An arginine dominates this site. It is long, positively charged and set beside a greasy patch of leucines, proline and isoleucine, so a binder has to satisfy both a charge and an oily surface. The arginine belongs to DarP, a ribosomal maturation protein from Methylococcus, and the binder is a nanobody. Everything here about structure or binding is inferred from computed models; nobody has measured any of it. Residues are numbered straight along each chain, not by an antibody scheme.

Target, DarP: MQDEFDDLDAAAEEEGSGRRRNHAKMKRASAELLELGRELVLLPQEGLDRLALPEPVAEAVRLGRRIDAHGALKRQIKYIGKLLRQIDAGPIRDALDAMRNHGAAAARRQHRIERWRNRLIAEGDEAVDALMEEFPSADRQLLRKLVRGAREERARAKPPRHARQLFQEIRRLLAEVEECSE

Starting nanobody: QVQLVESGGGVVQPGRSLRLSCAASGSISTLINIGWYRQAPGKQRELVASIFVAIGGTNYADSVKGRFTISRDNSKNTMYLQMNSLKPEDTAVYYCYAWVLRRSASGKLTATDYWGQGTQVTVSS

A model of the two together, with the target as the first chain:
């Protein structure tokens, strides 16, 4: 189904604006299912296994994951899109969106931890004071020790043991706030 | 908040059967997927069986196909794993899990994993 335009022309034929509206609606729906099929083929195996797709779709996705040839892969993805049209694909879309949002949130949390760690190492006590304002339960003496150690490691090009411990302490503090906001 | 409680584990001889149960309680808004994982000593946790709740699809590990059956009783919020023709290789801690769709205050979809505490299944003579 490489020629998306041919499929849309086979859609229900109605005269006037109804036909034009139906054609555009079918084109958007087909594109969404095609993208969903592509996302399923690219999904990590663990996620695919947990999802437990219905066998016709599951088999088609497994086959697509083994295809190396670009043209054959495109044809397989079109076939998966056809199968998805025959079921309620909404729950599948919702599950993939939730997985993506979970991954994005984790990435944002990681970057925030790194920014605090870097700021603490660069600014020392001033940044510790700022962190304590946001996380009053933090252990100031521990933070100062870890920052001092991390600065020494960087200055002497040593393994970043204290910087890693600082990362973990910041991670722990962020996790406490997230649990409280749930 | 969802809590999962497994039961039905034990020690059995090869060739015998066990039925595991998983009772779910708490705020279950929309289940995406429910199922069973297992972890044998020294091995990574592996999927045993799962159900895609909204569509009814099932997935089984190759090593259990034809021997294990996953099912659900919606009226009791309980999931079952019927394990027939048990082998020593099936010895593991079995965990039930639920994959729950949640909507944040901003309307953004997220998914949360919930795990039971695990129940031991030992298959030996």
């Amino acid at each position: 189904m490489q020629d998306e335009f041919d499929d849309l022309d086979a859609a229900a034929e109605e005269e006037g604006s109804g036909r034009r509206r139906n054609h555009a609606k079918m084109k958007r729906a087909s594109a969404e299912l095609l993208e969903l099929g592509r996302e399923l083929v690219l999904l990590p195996q663990e996620g695919l296994d947990r999802l437990a797709l219905p066998e016709p779709v599951a088999e088609a996705v497994r086959l697509g994951r083994r295809i190396d040839a670009h043209g054959a892969l495109k044809r397989q993805i079109k076939y998966i899109g056809k199968l998805l049209r025959q079921i309620d694909a909404g729950p599948i879309r919702d599950a993939l969106d939730a997985m993506r949002n979970h991954g994005a949130a984790a990435a944002r949390r990681q970057h925030r931890i790194e920014r605090w760690r870097n700021r603490l190492i660069a600014e020392g006590d001033e940044a510790v004071d700022a962190l304590m304002e946001e996380f009053p339960s933090a252990d100031r003496q521990l933070l100062r020790k870890l920052v001092r150690g991390a600065r020494e490691e960087r200055a002497r090009a040593k393994p970043p043991r204290h910087a890693r411990q600082l990362f973990q302490e910041i991670r722990r503090l962020l996790a406490e706030v997230e649990e409280c906001s749930e | 908040q969802v809590q999962l409680v497994e039961s039905g584990g034990g020690v059995v001889q090869p060739g015998r059967s066990l039925r595991l149960s998983c009772a779910a309680s708490g705020s279950i808004s929309t289940l995406i997927n429910i199922g069973w994982y297992r972890q044998a000593p020294g091995k990574q946790r592996e999927l045993v069986a799962s159900i895609f709740v909204a569509i009814g699809g099932t997935n089984y590990a190759d090593s259990v196909k034809g021997r294990f059956t996953i099912s659900r009783d919606n009226s009791k919020n309980t999931m079952y794993l019927q394990m027939n023709s048990l082998k020593p290789e099936d010895t593991a801690v079995y965990y039930c899990y639920a994959w729950v769709l949640r909507r944040s205050a901003s309307g953004k979809l997220t998914a949360t994993d919930y795990w039971g505490q695990g129940t031991q299944v030992t298959v030996s003579s």

The arginine is R50. In the starting model the binder's W99 and D113, both in CDR3, reach it, D113 through a salt bridge. F52 and I55 in CDR2 cover the oily patch, which includes the target's L51, L53, P54, P91 and I92. Each step below tries one or two swaps on the running best, which at first is this starting design.

Identify the impact of W99F together with S104D on the binding strength of this binder. Both sit in CDR3. W99 lies against the target's R50, L51 and M99, while S104 has no steady contact with the target.

Prediction: binding strength decreases, by a large margin, and the running best is unchanged. F99 still meets R50 and M99 but no longer L51, and D104 touches nothing steadily. Phenylalanine is the smaller aromatic, which may explain the lost contact, but this pair can't show which swap does the harm.

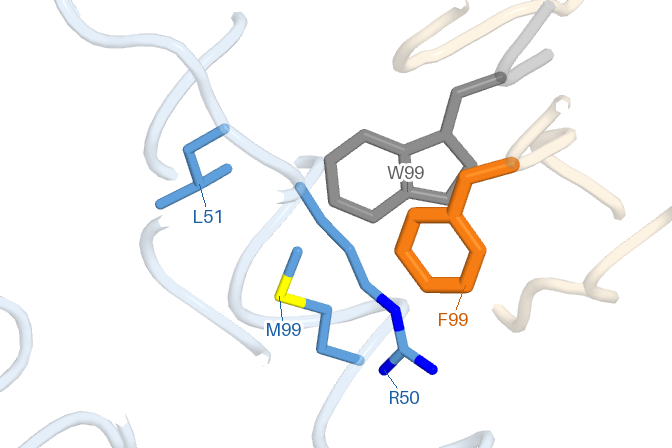
Close-up of W99F with the target's R50, L51 and M99; the old side chain is gray, the new one orange and the target blue. Each close-up shows one of several predicted models, with close polar atoms joined by dashes; only those that persist from model to model count as bonds in the text.

Would N33S disrupt binding to the target? N33 is in CDR1, where its side chain hydrogen-bonds to the backbone of R50 and L51.

Prediction: no, binding is expected to improve, and plainly so. S33 joins the running best. Its side chain still hydrogen-bonds to the backbone of R50, and the binder's S50 now rests against R50 too. A likely reason is that serine is smaller yet still polar, so it keeps a hydrogen bond while taking less room.

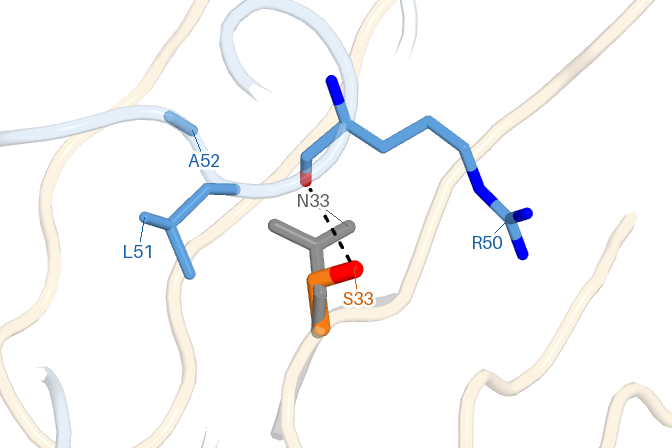
Close-up of N33S with the target's R50, L51 and A52.

Does the pair F52V and L109N leave the binding affinity of the binder intact? F52, in CDR2, covers L51, A52, L53, P91 and I92. L109, in CDR3, lies against D94 and A98, and its backbone hydrogen-bonds to N101.

Prediction: no, affinity drops a long way, and the running best stands. The model doesn't settle on a trustworthy placement for the changed binder, so there are no new contacts to read. Valine is smaller than phenylalanine and asparagine more polar than leucine; either change could hurt, and the pair doesn't separate them.

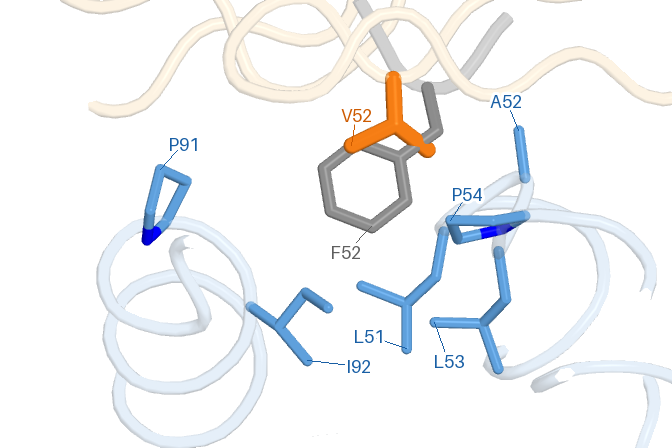
Close-up of F52V with the target's L51, A52, L53, P54, P91 and I92.

Does W99F, now on its own, sacrifice binding strength? W99 still spans R50, L51 and M99 in the running best.

Prediction: yes, much of the strength is sacrificed, so W99 stays. F99 keeps R50 and M99 but loses L51. Elsewhere, the binder's Y37 and S50 lose R50, and F52 loses L53. With no second swap to blame, the loss traces to this position, probably because the smaller ring can't cover as much of the surface.

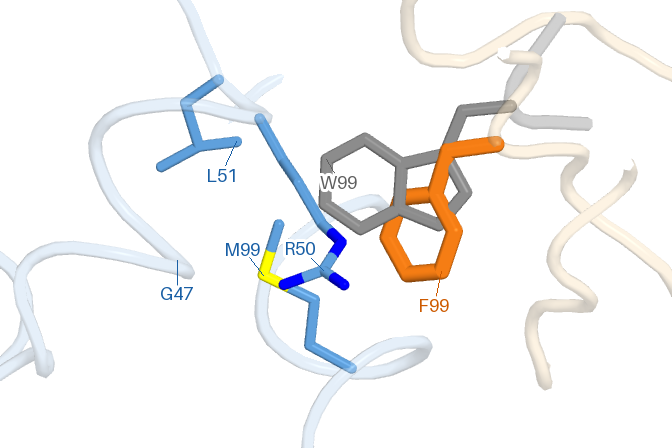
Close-up of W99F with the target's G47, R50, L51 and M99.

I'm tempted to drop I32Y from the panel. Would that mean missing a better binder? I32 is in CDR1 and touches the target's A95.

Prediction: no, drop it; binding is expected to decline, and I32 remains. Oddly, Y32 gains contacts, reaching L51, P91 and A95 and hydrogen-bonding to the backbone of P91. But Y37 and S50 both lose R50, and F52 loses L53. Perhaps the bulkier tyrosine disturbs its neighbors; the local contacts alone would not have warned of a decline.

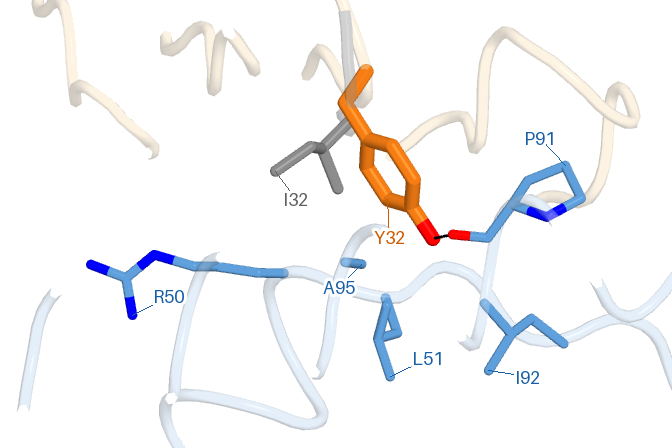
Close-up of I32Y with the target's R50, L51, P91, I92 and A95.

Identify the impact of T110V on the binding strength of this binder. T110, in CDR3, only grazes A98 and N101.

Prediction: binding strength is essentially unaffected, and the running best keeps T110. V110 grazes A98 alone, while the binder's R102 picks up a contact with E182. Threonine and valine are similar in size, and a residue with so little contact has little to lose.

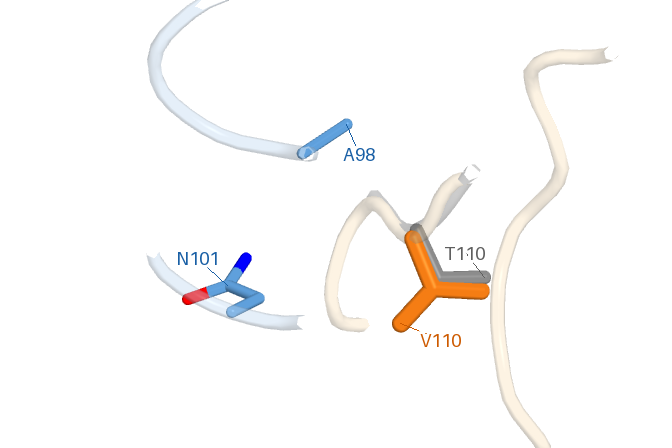
Close-up of T110V with the target's A98 and N101.

Would I51K plus K108T disrupt binding to the target? I51, in CDR2, has only a glancing contact with A52. K108, in CDR3, lies against N101, and in the starting model it also sat near the target's R108, a like charge.

Prediction: no, the pair is expected to enhance binding plainly, and both swaps enter the running best. K51 still only grazes A52, and T108 still touches N101. Removing a positive charge from the neighborhood of R108 may help, but the swaps came together, so the gain belongs to the pair.

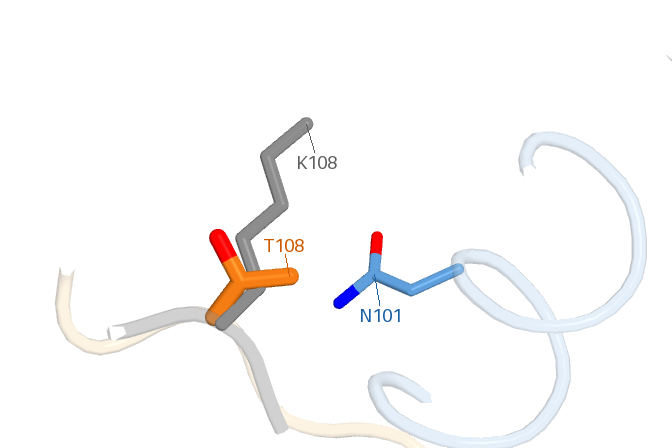
Close-up of K108T with the target's N101.

Does F52I with L109E leave the binding affinity of the binder intact? F52 covers the patch from L51 to L53 along with P91 and I92; L109 touches D94 and A98, with its backbone bonded to N101.

Prediction: no, affinity falls heavily, and neither swap is kept. I52 holds on to L51 alone. E109 keeps the backbone hydrogen bond to N101 but loses D94 and A98. Glutamate brings a negative charge close to the target's D94, a plausible source of repulsion, though the smaller side chain at 52 could be as much to blame.

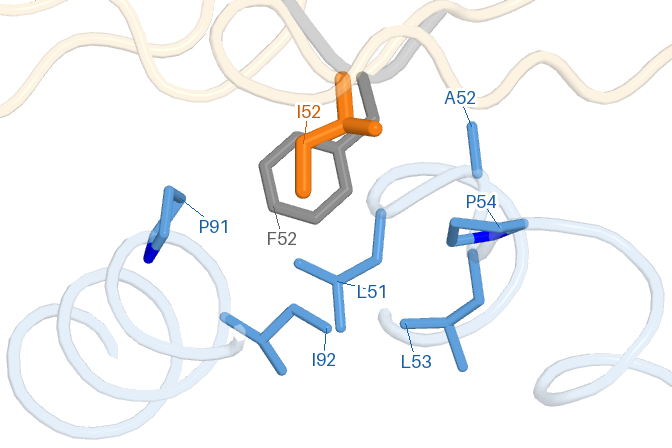
Close-up of F52I with the target's L51, A52, L53, P54, P91 and I92.

Does A111E sacrifice binding strength? A111 is in CDR3, and its backbone hydrogen-bonds to H102.

Prediction: no, strength is about preserved, and A111 stays in the running best. E111 gives up the bond to H102 and lies against A98 and M99 instead, while L109 loses A98. Contacts gained and lost may roughly cancel.

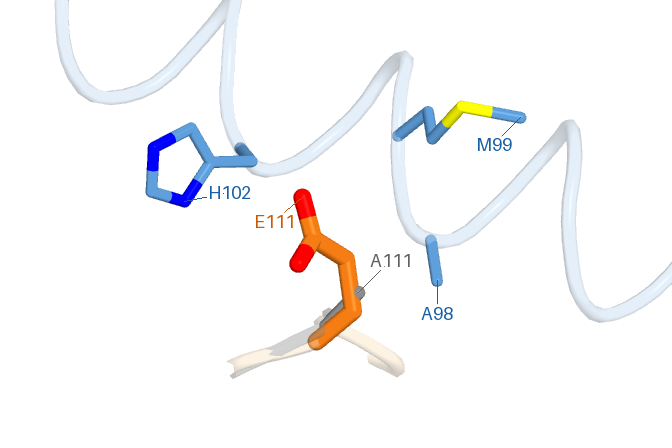
Close-up of A111E with the target's A98, M99 and H102.

I'm tempted to drop the double swap W99F and L101V from the panel. Would that mean missing a better binder? W99 touches R50, L51 and M99; L101, also in CDR3, touches D94.

Prediction: no, drop it; binding is expected to decline sharply, and the running best holds. F99 meets A95 and M99 but neither R50 nor L51, and V101 moves from D94 to A98. Both new side chains are smaller than the old ones, and this step doesn't divide the loss between them.

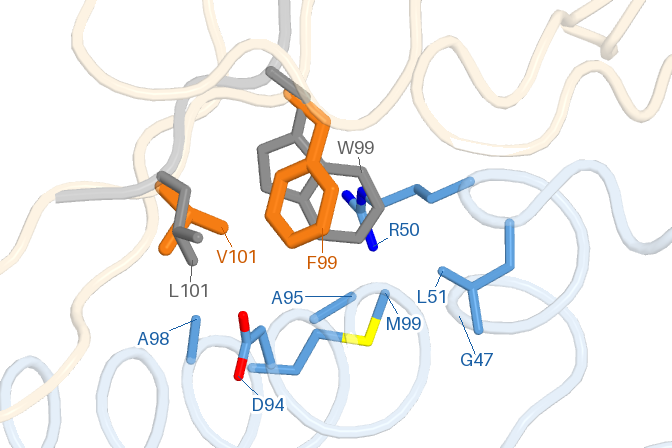
Close-up of W99F and L101V with the target's G47, R50, L51, D94, A95, A98 and M99.

Identify the impact of W99F alone on the binding strength of this binder, now that the running best carries S33, K51 and T108. W99 has the same three partners as before: R50, L51 and M99.

Prediction: binding strength decreases greatly once more, and W99 stays. F99 touches R50 and M99, not L51. S33 loses its bond to the backbone of L51, S50 loses R50 and F52 loses L53. The new background doesn't rescue the smaller ring, which again seems too small for this spot.

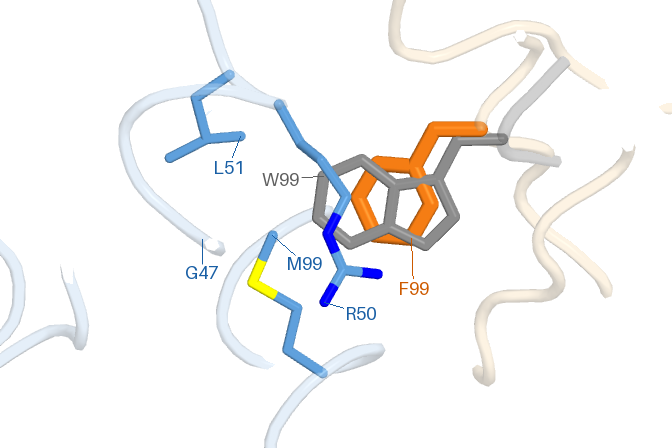
Close-up of W99F in the updated binder with the target's G47, R50, L51 and M99.

Would I32Y disrupt binding to the target in this same updated background? I32 rests on A95.

Prediction: yes, binding is expected to weaken, though less than with W99F, and I32 is kept. This time Y32 merely grazes P91 and D94, and S33, S50 and F52 each lose a contact. The tyrosine's pose differs from the earlier one but the direction is the same, which fits a side chain too bulky for the spot.

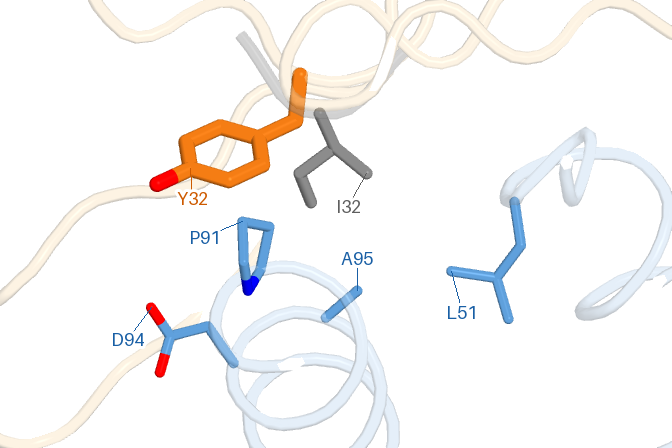
Close-up of I32Y in the updated binder with the target's L51, P91, D94 and A95.

Does S33K with T110V leave the binding affinity of the binder intact? S33 hydrogen-bonds to the backbone of R50 and L51; T110 grazes A98 and N101.

Prediction: no, affinity drops by a wide margin, and the running best is untouched. The model finds no dependable placement, so contacts can't be compared. T110V looked harmless by itself earlier, which points suspicion at S33K: lysine would put a positive charge near R50. That is an inference, as S33K was not tried alone.

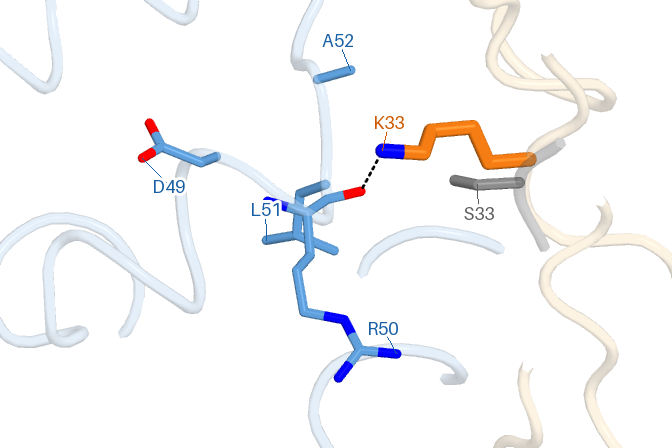
Close-up of S33K with the target's D49, R50, L51 and A52.

Does L101V, by itself, sacrifice binding strength? L101 touches D94.

Prediction: yes, some strength is sacrificed, and L101 stays. V101 touches A98 instead of D94, while I32 loses A95 and S33 loses its bond to the backbone of L51. Valine is slightly smaller than leucine, so it may fill this part of the interface less well.

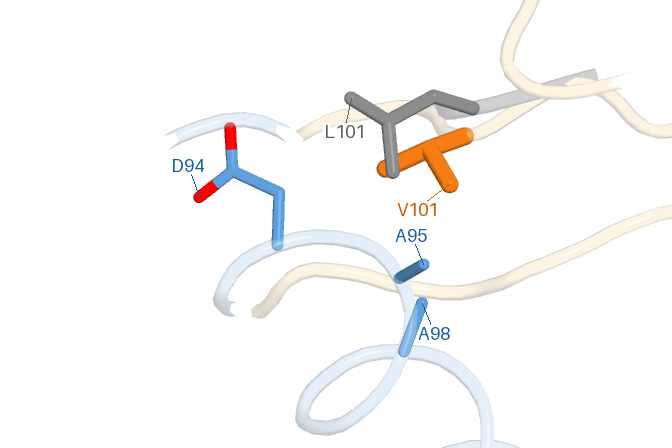
Close-up of L101V with the target's D94, A95 and A98.

I'm tempted to drop W99F combined with A111E from the panel. Would that mean missing a better binder? W99 covers R50, L51 and M99, and the backbone of A111 bonds to H102.

Prediction: no, drop it; binding is expected to be far weaker, and the running best remains. Yet E111 forms a salt bridge with R50 and touches A98, M99 and H102, while F99 meets R50, A95 and M99. Since A111E alone was about neutral, the smaller ring is the likelier culprit, and the added salt bridge doesn't make up for it.

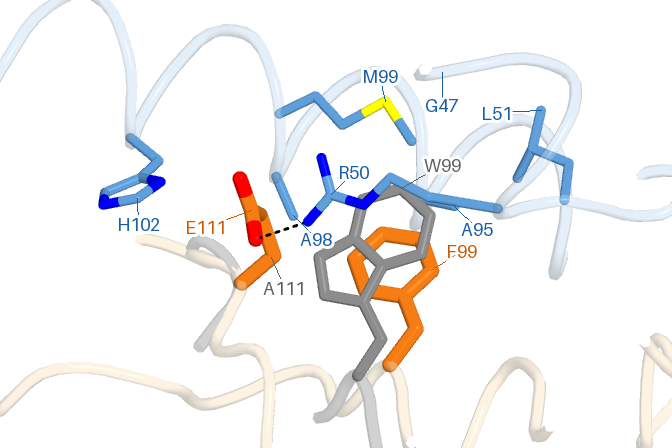
Close-up of W99F and A111E with the target's G47, R50, L51, A95, A98, M99 and H102.

Identify the impact of F52N plus T112S on the binding strength of this binder. F52 spreads over L51, A52, L53, P91 and I92; T112, in CDR3, has no steady contact.

Prediction: binding strength is about unaffected, and the running best keeps F52 and T112. N52 touches A52 and its side chain hydrogen-bonds to the backbone of L51, but the rest of the oily contact is gone. S112 touches nothing steadily. The new hydrogen bond may offset part of the loss; the contacts don't fully explain so even a result.

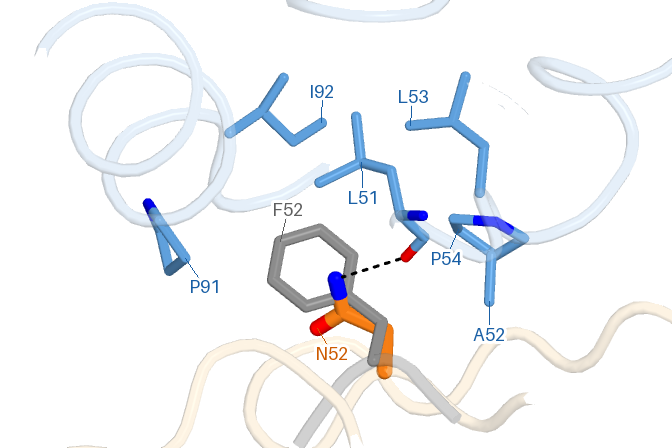
Close-up of F52N with the target's L51, A52, L53, P54, P91 and I92.

Would R102K and L109H together disrupt binding to the target? R102, in CDR3, grazes E182. L109 lies against D94 and A98, its backbone bonded to N101.

Prediction: no, binding looks undisturbed, and the running best doesn't change. K102 forms a salt bridge with E182, as opposite charges can. H109 keeps the backbone bond to N101 but loses D94 and A98. A gain at one position may be paying for a loss at the other.

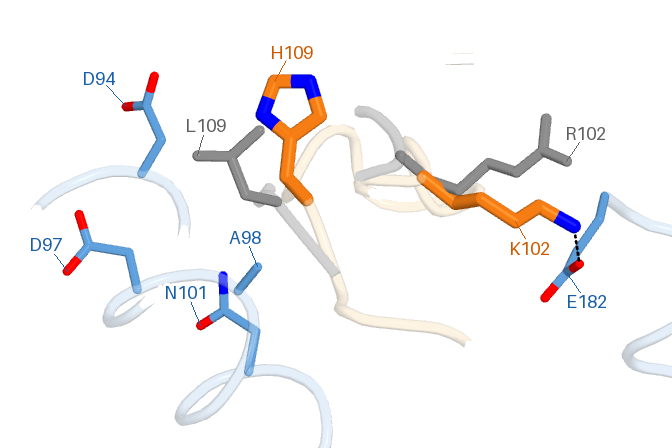
Close-up of R102K and L109H with the target's D94, D97, A98, N101 and E182.

The overall best is therefore the starting design with N33S, I51K and K108T, predicted to bind far better than the start.

Final nanobody: QVQLVESGGGVVQPGRSLRLSCAASGSISTLISIGWYRQAPGKQRELVASKFVAIGGTNYADSVKGRFTISRDNSKNTMYLQMNSLKPEDTAVYYCYAWVLRRSASGTLTATDYWGQGTQVTVSS

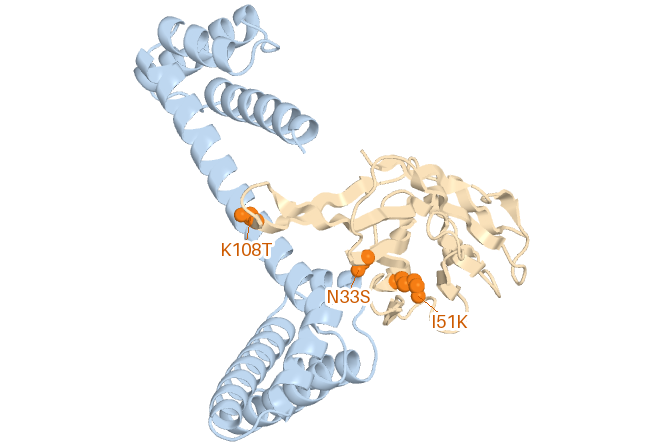
The whole final complex, with the target in pale blue, the binder in pale orange and the side chains that differ from the start as orange spheres.

What does this target want from a binder? The predictions favor, above all, a tryptophan at 99, lying across R50, L51 and M99. Phenylalanine there goes with a large predicted loss every time, alone or in company. D113 supplies the negative charge that pairs with R50; no step tests it, so its importance is only presumed.

Around that center, size matters. Position 33 favors a small polar side chain: serine is predicted to beat asparagine, and lysine looks risky, though it was tried only alongside T110V. Position 32 favors isoleucine over the bulkier tyrosine, and position 101 favors leucine over valine.

Position 52 is less settled. Phenylalanine covers the oily patch well, yet asparagine, paired with T112S, is predicted to hold its own. Valine and isoleucine fail only in pairs that also change L109. Position 109 is just as unclear: asparagine and glutamate appear in those failing pairs, while histidine, alongside R102K, is tolerated. Positions 110 and 111 accept the single swaps tried, with little predicted effect.

What to avoid, then, is shrinking W99, crowding position 32 and, more tentatively, adding positive charge near R50 or R108. A new contact, even a salt bridge, is no guarantee of stronger predicted binding if it comes at the expense of the tryptophan.